# Designing a minibinder for an HTH merR-type protein

The target is an HTH merR-type domain-containing protein from Pseudomonadota.

Target sequence: MPANRSNSRTPRARKIGEVAAGLGTTARTLRFYEEQGLVRPARSAQGTRRYSDAEVERFAAILDLARLGIPLKTIRVLAHARPGSASGDDASREVSAQLAALDQAVKDIQQRCGQLRQHIQRADRLVRRCFDCPNPPSQQGCPKCPVAENLHTVPLLALIWDPGTGRHGLGP

Starting binder sequence: MFVNQENADRALELYEELARRIASRSSGRSASDDERLERAAEAVTEVISGQVDDVDAFFAEFLR

The predicted pose of the binder on its target:
Amino acid sequence: MPANRSNSRTPRARKIGEVAAGLGTTARTLRFYEEQGLVRPARSAQGTRRYSDAEVERFAAILDLARLGIPLKTIRVLAHARPGSASGDDASREVSAQLAALDQAVKDIQQRCGQLRQHIQRADRLVRRCFDCPNPPSQQGCPKCPVAENLHTVPLLALIWDPGTGRHGLGP
Amino acid sequence: MFVNQENADRALELYEELARRIASRSSGRSASDDERLERAAEAVTEVISGQVDDVDAFFAEFLR
């Protein structure tokens, strides 16, 4: 039964550097989350921090949320919802409420990403009209530029088609 | 989401410096110190998400 290339047939107690590399982050970042009480790994007999697969998965979940801009206090509330509750009923209700709030936050992000993807696709379709265009890239050189005439429908191109600080792509 | 690891590392250096300054104060750690550390920890997460391009400017408030 093959595992992924990092997986062996023995328990995978990894050092922090290996975990950080696998998650696309740094050991300093992982230690920060540990210091925030979000992960508590066992230490080896020599005091070296070693991380089980479960602890690595916990780091991965934290990073997924952080990379989406979810606040640390929200991540902390999620991490402590069950152990901070007086009963299984209290824990399950608190976790459910926190998951609903998280789902709404992620849904808002998803909607914004979807809108941006549509803007990217429209921008590309417009720019492709200028393939093989011999005109200089300016209002004077291309006064009927199909991209410039349609910028109001593609806000992303306002950045790209006039990339300076002003209303011109030419210097003074 | 693109995480700038250099920016994240710098933010953590600044956070650790704040923690060291607070720990070294002879008056002890106040409730406002706890709030500063909490806000600085949130700021680290904002840097990790890629929302901050000038980390030193962003952290200047916490280190004054």

All structures and binding outcomes here are computed by a prediction model, not measured.

## Round 1: Q5→L/I48→Q

Q5, in the binder's first helix, hydrogen-bonds to the backbone of target G24, while I48, in its second helix, rests against target Y33. What does exchanging their polar and nonpolar characters do?

Prediction: A large gain, making this the current lead. L5 lies against target T25 and T26, Q48 meets A66, and binder T45 gains a hydrogen bond to Y33. Either mutation could be responsible.

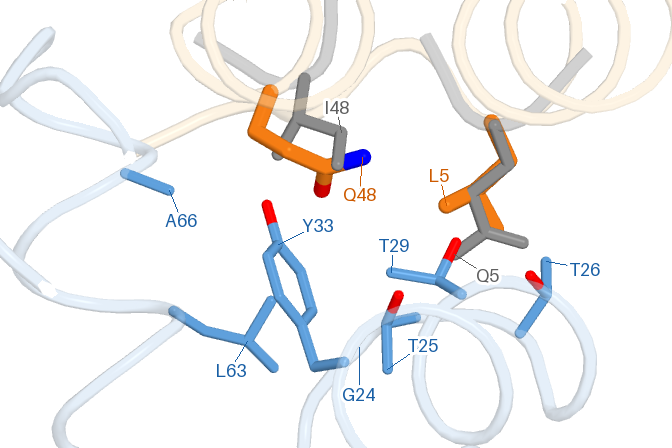
Q5→L/I48→Q near target T25, T26, Y33 and A66, with old side chains gray, new ones orange and target residues blue. Each close-up shows one of several predicted models, with close polar atoms joined by dashes; the text goes by what most predictions agree on, which may be fewer bonds.

## Round 2: E46→A

Binder E46, in the second helix, has no stable contact with the target. Does alanine change anything?

Prediction: The modelled interaction gets stronger, and A46 is carried forward. It makes no stable contact either, so the contacts leave this gain unexplained.

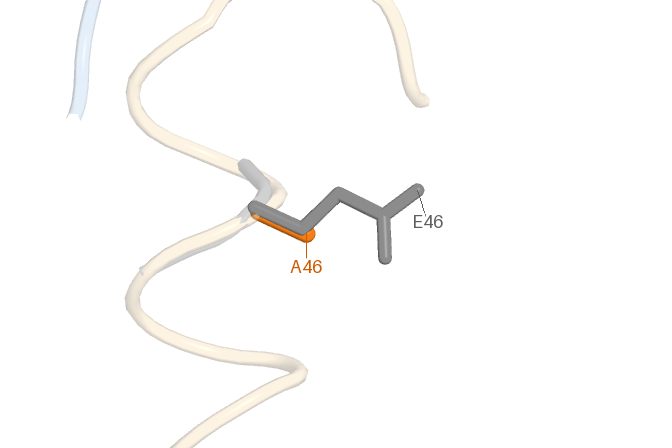
E46→A, with no target residue close enough to draw.

## Round 3: V44→I

Binder V44, in the second helix, sits against target F32. How does a slightly larger hydrophobic side chain fare?

Prediction: It ranks worse than the current lead, so valine stays. I44 still touches F32, but its extra carbon may fit less comfortably beside the ring.

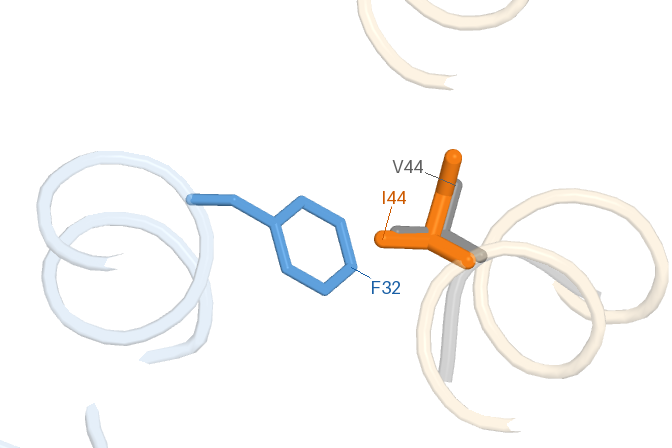
V44→I beside target F32.

## Round 4: E38→A/S49→D

In the binder's second helix, E38 forms a salt bridge with target R76, and S49 grazes A66, R67 and G69. What if the negative charge moves from 38 to 49?

Prediction: A large loss, and both mutations are dropped. D49 contacts target R67 and G69, and binder V3 and E42 pick up contacts with R67 and K73, respectively. The missing R76 salt bridge is a plausible cause, though D49 may contribute.

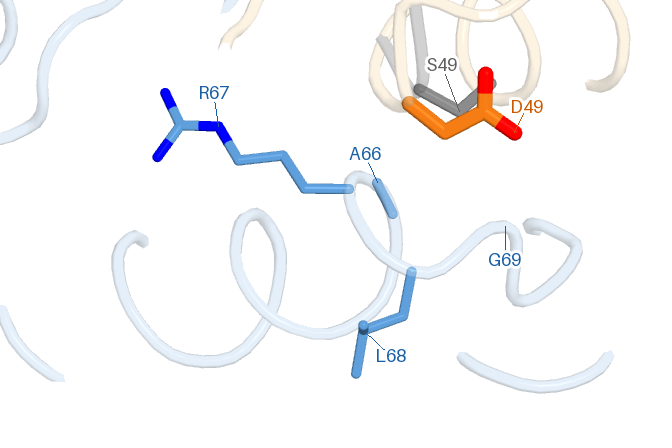
S49→D near target A66, R67 and G69.

## Round 5: L12→F/E13→M

In the binder's first helix, L12 touches target R28, T29 and F32, while E13 only brushes R28. What do phenylalanine and methionine bring?

Prediction: The modelled interaction gets much weaker, and the current lead stands. F12 keeps R28 and F32 but loses T29, M13 leans on R28, and binder E16 loses its salt bridge to R28. Added bulk may disturb the arrangement around that arginine.

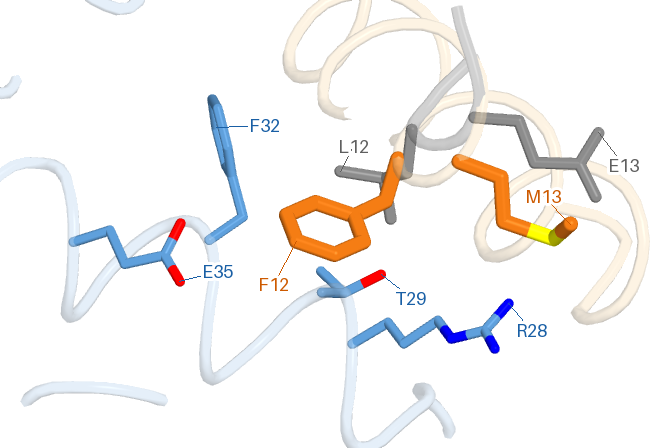
L12→F/E13→M near target R28, T29 and F32.

## Round 6: E38→I/V44→A

Binder E38 pairs with target R76, and binder V44 touches target F32. What follows from making the first hydrophobic and the second smaller?

Prediction: The variant ranks far worse and is set aside. The model cannot place it reliably, so its contacts are unknown. Removing a charge pair and trimming a hydrophobic contact could each be costly.

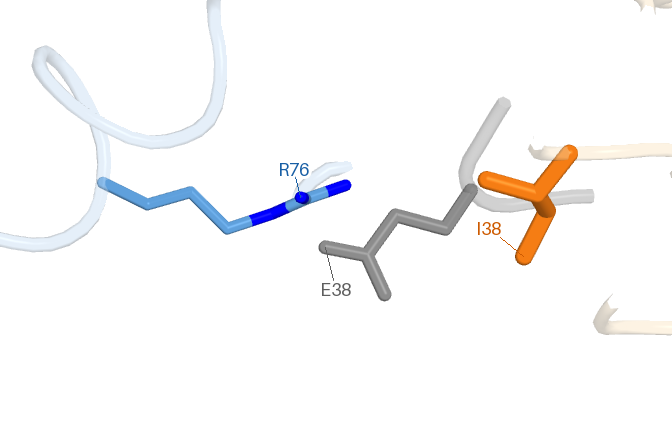
E38→I near target R76, with the variant laid onto the earlier design's pose.

## Round 7: Q48→L

Binder Q48 contacts target A66. How does leucine compare?

Prediction: A large loss, so Q48 remains. L48 lies against target T29 and Y33, and binder T45 loses its hydrogen bond to Y33. That bond was also absent with the original isoleucine, suggesting that glutamine lets it form where these hydrophobic residues do not.

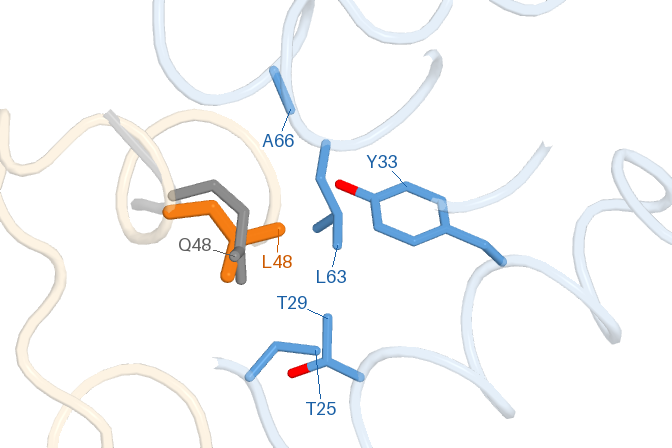
Q48→L near target T29, Y33 and A66.

## Round 8: D9→T/S49→A

Binder D9, in the first helix, forms a salt bridge with target R28, while binder S49 skims A66, R67 and G69. What happens with threonine and alanine?

Prediction: This pair ranks far worse and is discarded. A49 contacts target R67, but T9 only grazes T26 and R28. Losing the charge pair probably hurts, although A49's effect cannot be separated out.

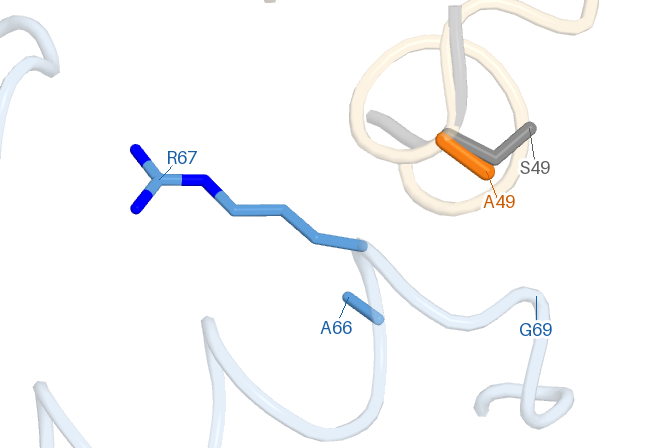
S49→A near target A66, R67 and G69.

## Round 9: S27→R

S27 lies in a binder loop and makes no lasting target contact. Does a long, positive side chain matter here?

Prediction: The ranking is essentially unchanged, and the current lead is kept. R27 finds no steady partner either, consistent with a position outside the interface.

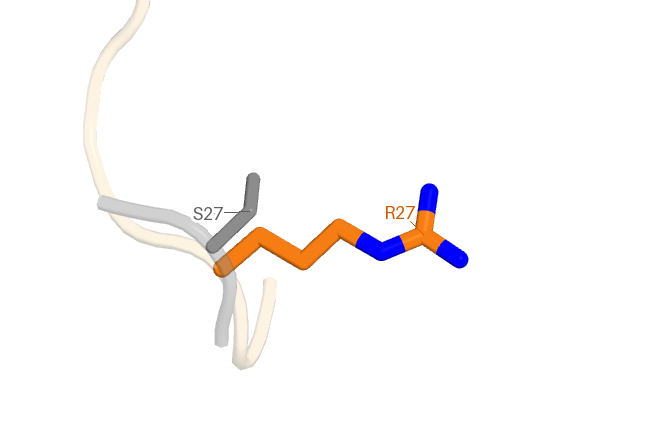
S27→R, with no target residue close enough to draw.

## Round 10: L12→R/E13→D

Binder L12 touches target R28, T29 and F32, and binder E13 lightly contacts R28. What is the effect of a positive charge at 12 and a shorter acid at 13?

Prediction: The modelled interaction gets far weaker, and neither mutation is kept. No dependable binding pose emerges. Arginine may be repelled by target R28 and poorly suited to a hydrophobic site, though D13 could share the blame.

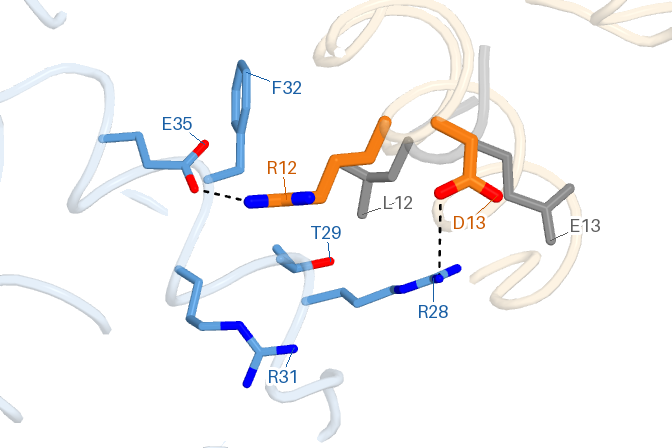
L12→R/E13→D near target R28, T29 and F32.

## Round 11: E13→Y/E16→L

In the binder's first helix, E13 brushes target R28 and E16 forms a salt bridge with it. How do tyrosine and leucine fare instead?

Prediction: A large loss leaves the current lead in place. The variant's position on the target is uncertain. Replacing both acids with bulky, uncharged side chains may deprive R28 of suitable polar partners.

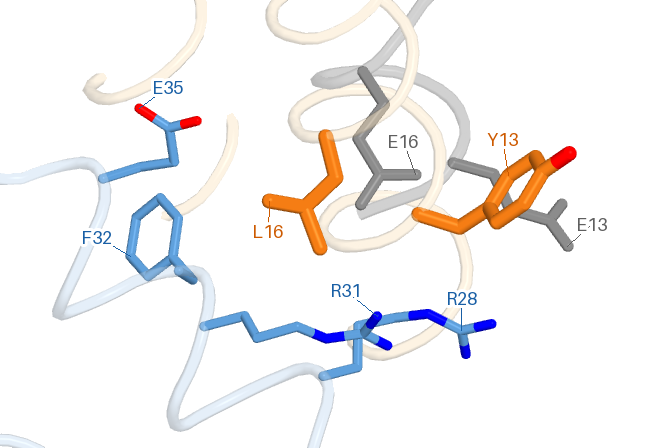
E13→Y/E16→L near target R28, R31, F32 and E35.

## Round 12: L12→V/E16→Q

Binder L12 contacts target R28, T29 and F32, while binder E16 pairs with R28's charge. What comes of a smaller hydrophobic residue and a neutral amide?

Prediction: The variant ranks better and becomes the current lead. V12 retains R28 and F32, Q16 hydrogen-bonds to R28, and binder D9 now nestles against R28. Valine may leave the arginine more room while glutamine preserves a polar partner, but their contributions are not isolated.

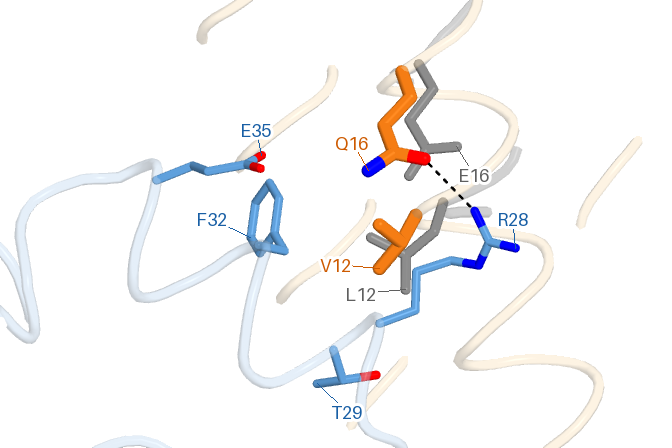
L12→V/E16→Q near target R28, T29 and F32.

## Round 13: V12→L/T45→N

Binder V12 touches target R28 and F32. In the second helix, binder T45 hydrogen-bonds to target Y33 and contacts A66 and L72. What does restoring leucine alongside an asparagine do?

Prediction: The modelled interaction gets weaker, so both mutations are dropped. N45 keeps Y33 and L72 and hydrogen-bonds to the target's I70 backbone, but loses A66. L12 regains T29, while binder D9's packing and Q16's hydrogen bond with R28 disappear. Those losses may outweigh the additions.

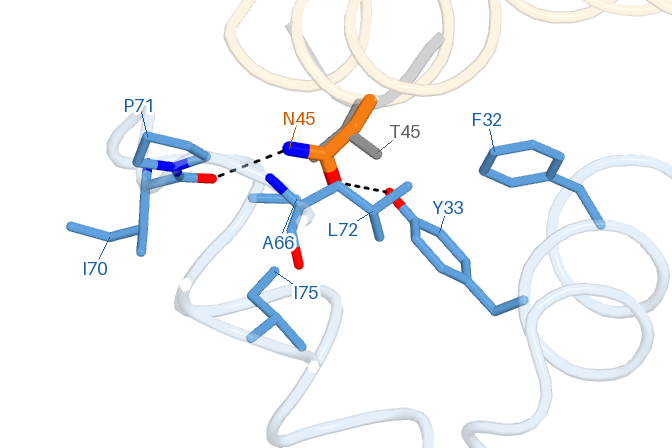
T45→N near target Y33, A66, I70 and L72.

## Round 14: E42→M

Binder E42, in the second helix, lies against target P71 and L72 and hydrogen-bonds to the backbone of L72 and K73. How does methionine compare?

Prediction: It ranks far worse, and E42 stays. M42 only grazes L72. Elsewhere, binder V3 reaches target R67, and L5 trades T26 for G24. Glutamate probably caps the start of a target helix by accepting hydrogen bonds from backbone NH groups, a role methionine fills poorly.

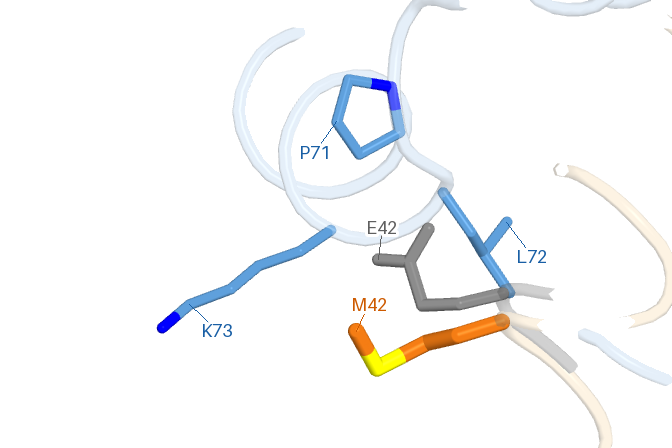
E42→M near target P71, L72 and K73.

## Round 15: V44→S/T45→Y

Binder V44 touches target F32, while binder T45 bonds to Y33 and sits against A66 and L72. What results from a small polar residue next to a large aromatic one?

Prediction: A large loss, with no trustworthy pose, and the current lead holds. Serine may offer F32 too little hydrophobic surface, tyrosine may crowd its site, or both.

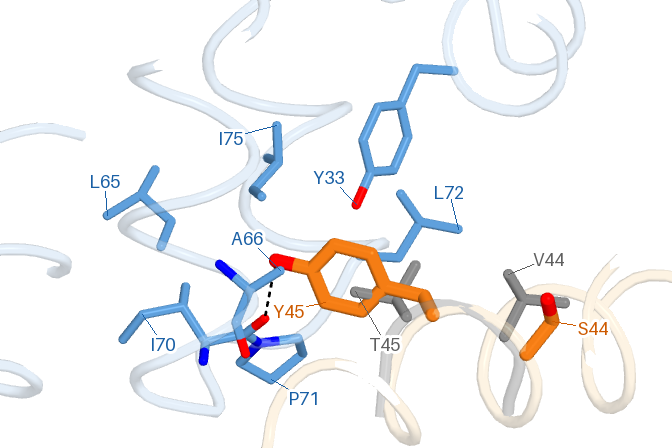
V44→S/T45→Y near target Y33, A66, I70 and L72.

## Round 16: A19→K

Binder A19, in the first helix, has no steady target contact. What does lysine do here?

Prediction: The modelled interaction stays about the same, and the mutation is not adopted. K19 forms a salt bridge with target E35, while binder Q16 switches its hydrogen bond from R28 to E35. The changes may offset each other.

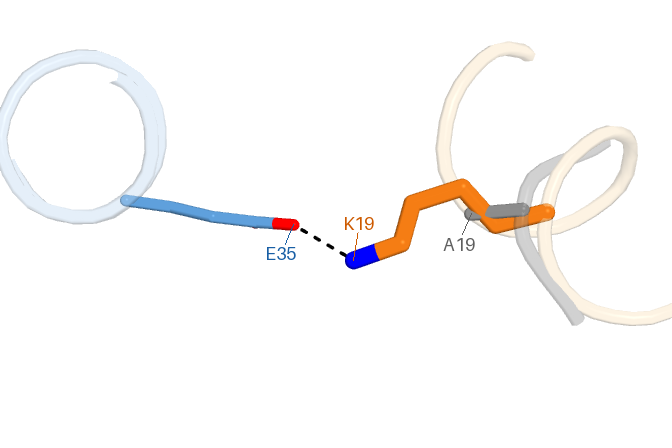
A19→K near target E35.

## Round 17: V12→L/T45→H

Binder V12 contacts target R28 and F32, and binder T45 engages Y33, A66 and L72. How does leucine fare when paired with histidine?

Prediction: The variant ranks worse and is not kept. H45 preserves threonine's partners, touches target P71 and hydrogen-bonds to the backbone of I70 and L72. L12 regains T29, but binder D9 no longer rests against R28, nor E42 against P71. Histidine may crowd E42, though leucine, shared with round 13, could also explain the loss.

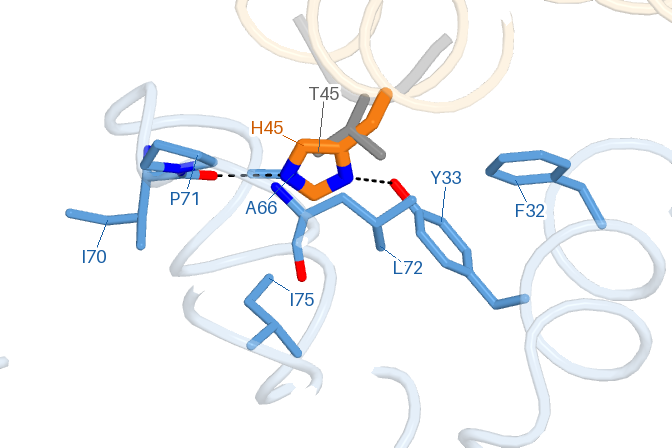
T45→H near target Y33, A66, I70, P71 and L72.

## What this target wants from a binder

The best design comes from round 12 and carries Q5→L/L12→V/E16→Q/E46→A/I48→Q. It ranks far better than the start, with a confidently predicted interface.

Final binder sequence: MFVNLENADRAVELYQELARRIASRSSGRSASDDERLERAAEAVTAVQSGQVDDVDAFFAEFLR

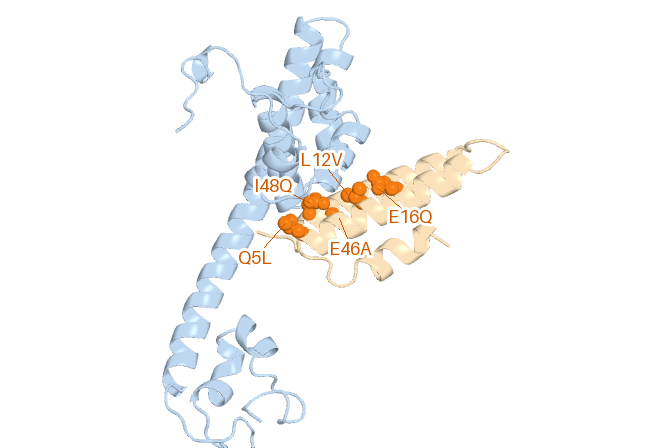
The final complex, with the target pale blue, the binder pale orange and side chains that differ from the start as orange spheres.

The predictions favor compact hydrophobic residues around target F32, supplied by binder V12, A41 and V44. Binder Y15 also touches that ring and hydrogen-bonds to target Q36. Target R28 appears to suit polar neighbors, here binder D9 and Q16. Nearer the binder's N-terminus, L5 covers target T25 and T26, and F2 meets R67.

On the second helix, the predictions favor glutamate at 42 for the target's L72 and K73 backbone, and glutamine at 48 beside T45, which hydrogen-bonds to target Y33. Single mutations support the choices at 42, 44 and 48, as well as the unexplained preference for alanine at 46. Support for E38's salt bridge to target R76, and for the residues at 5, 9, 12, 16 and 45, rests on paired mutations and is less certain.

The predictions argue against methionine at 42, leucine at 48 and isoleucine at 44, and more tentatively against bulk or positive charge at 12, larger residues at 45, and removing the acids at 9 or 38. Extra contacts alone do not ensure a predicted gain, since they can come at the expense of existing ones.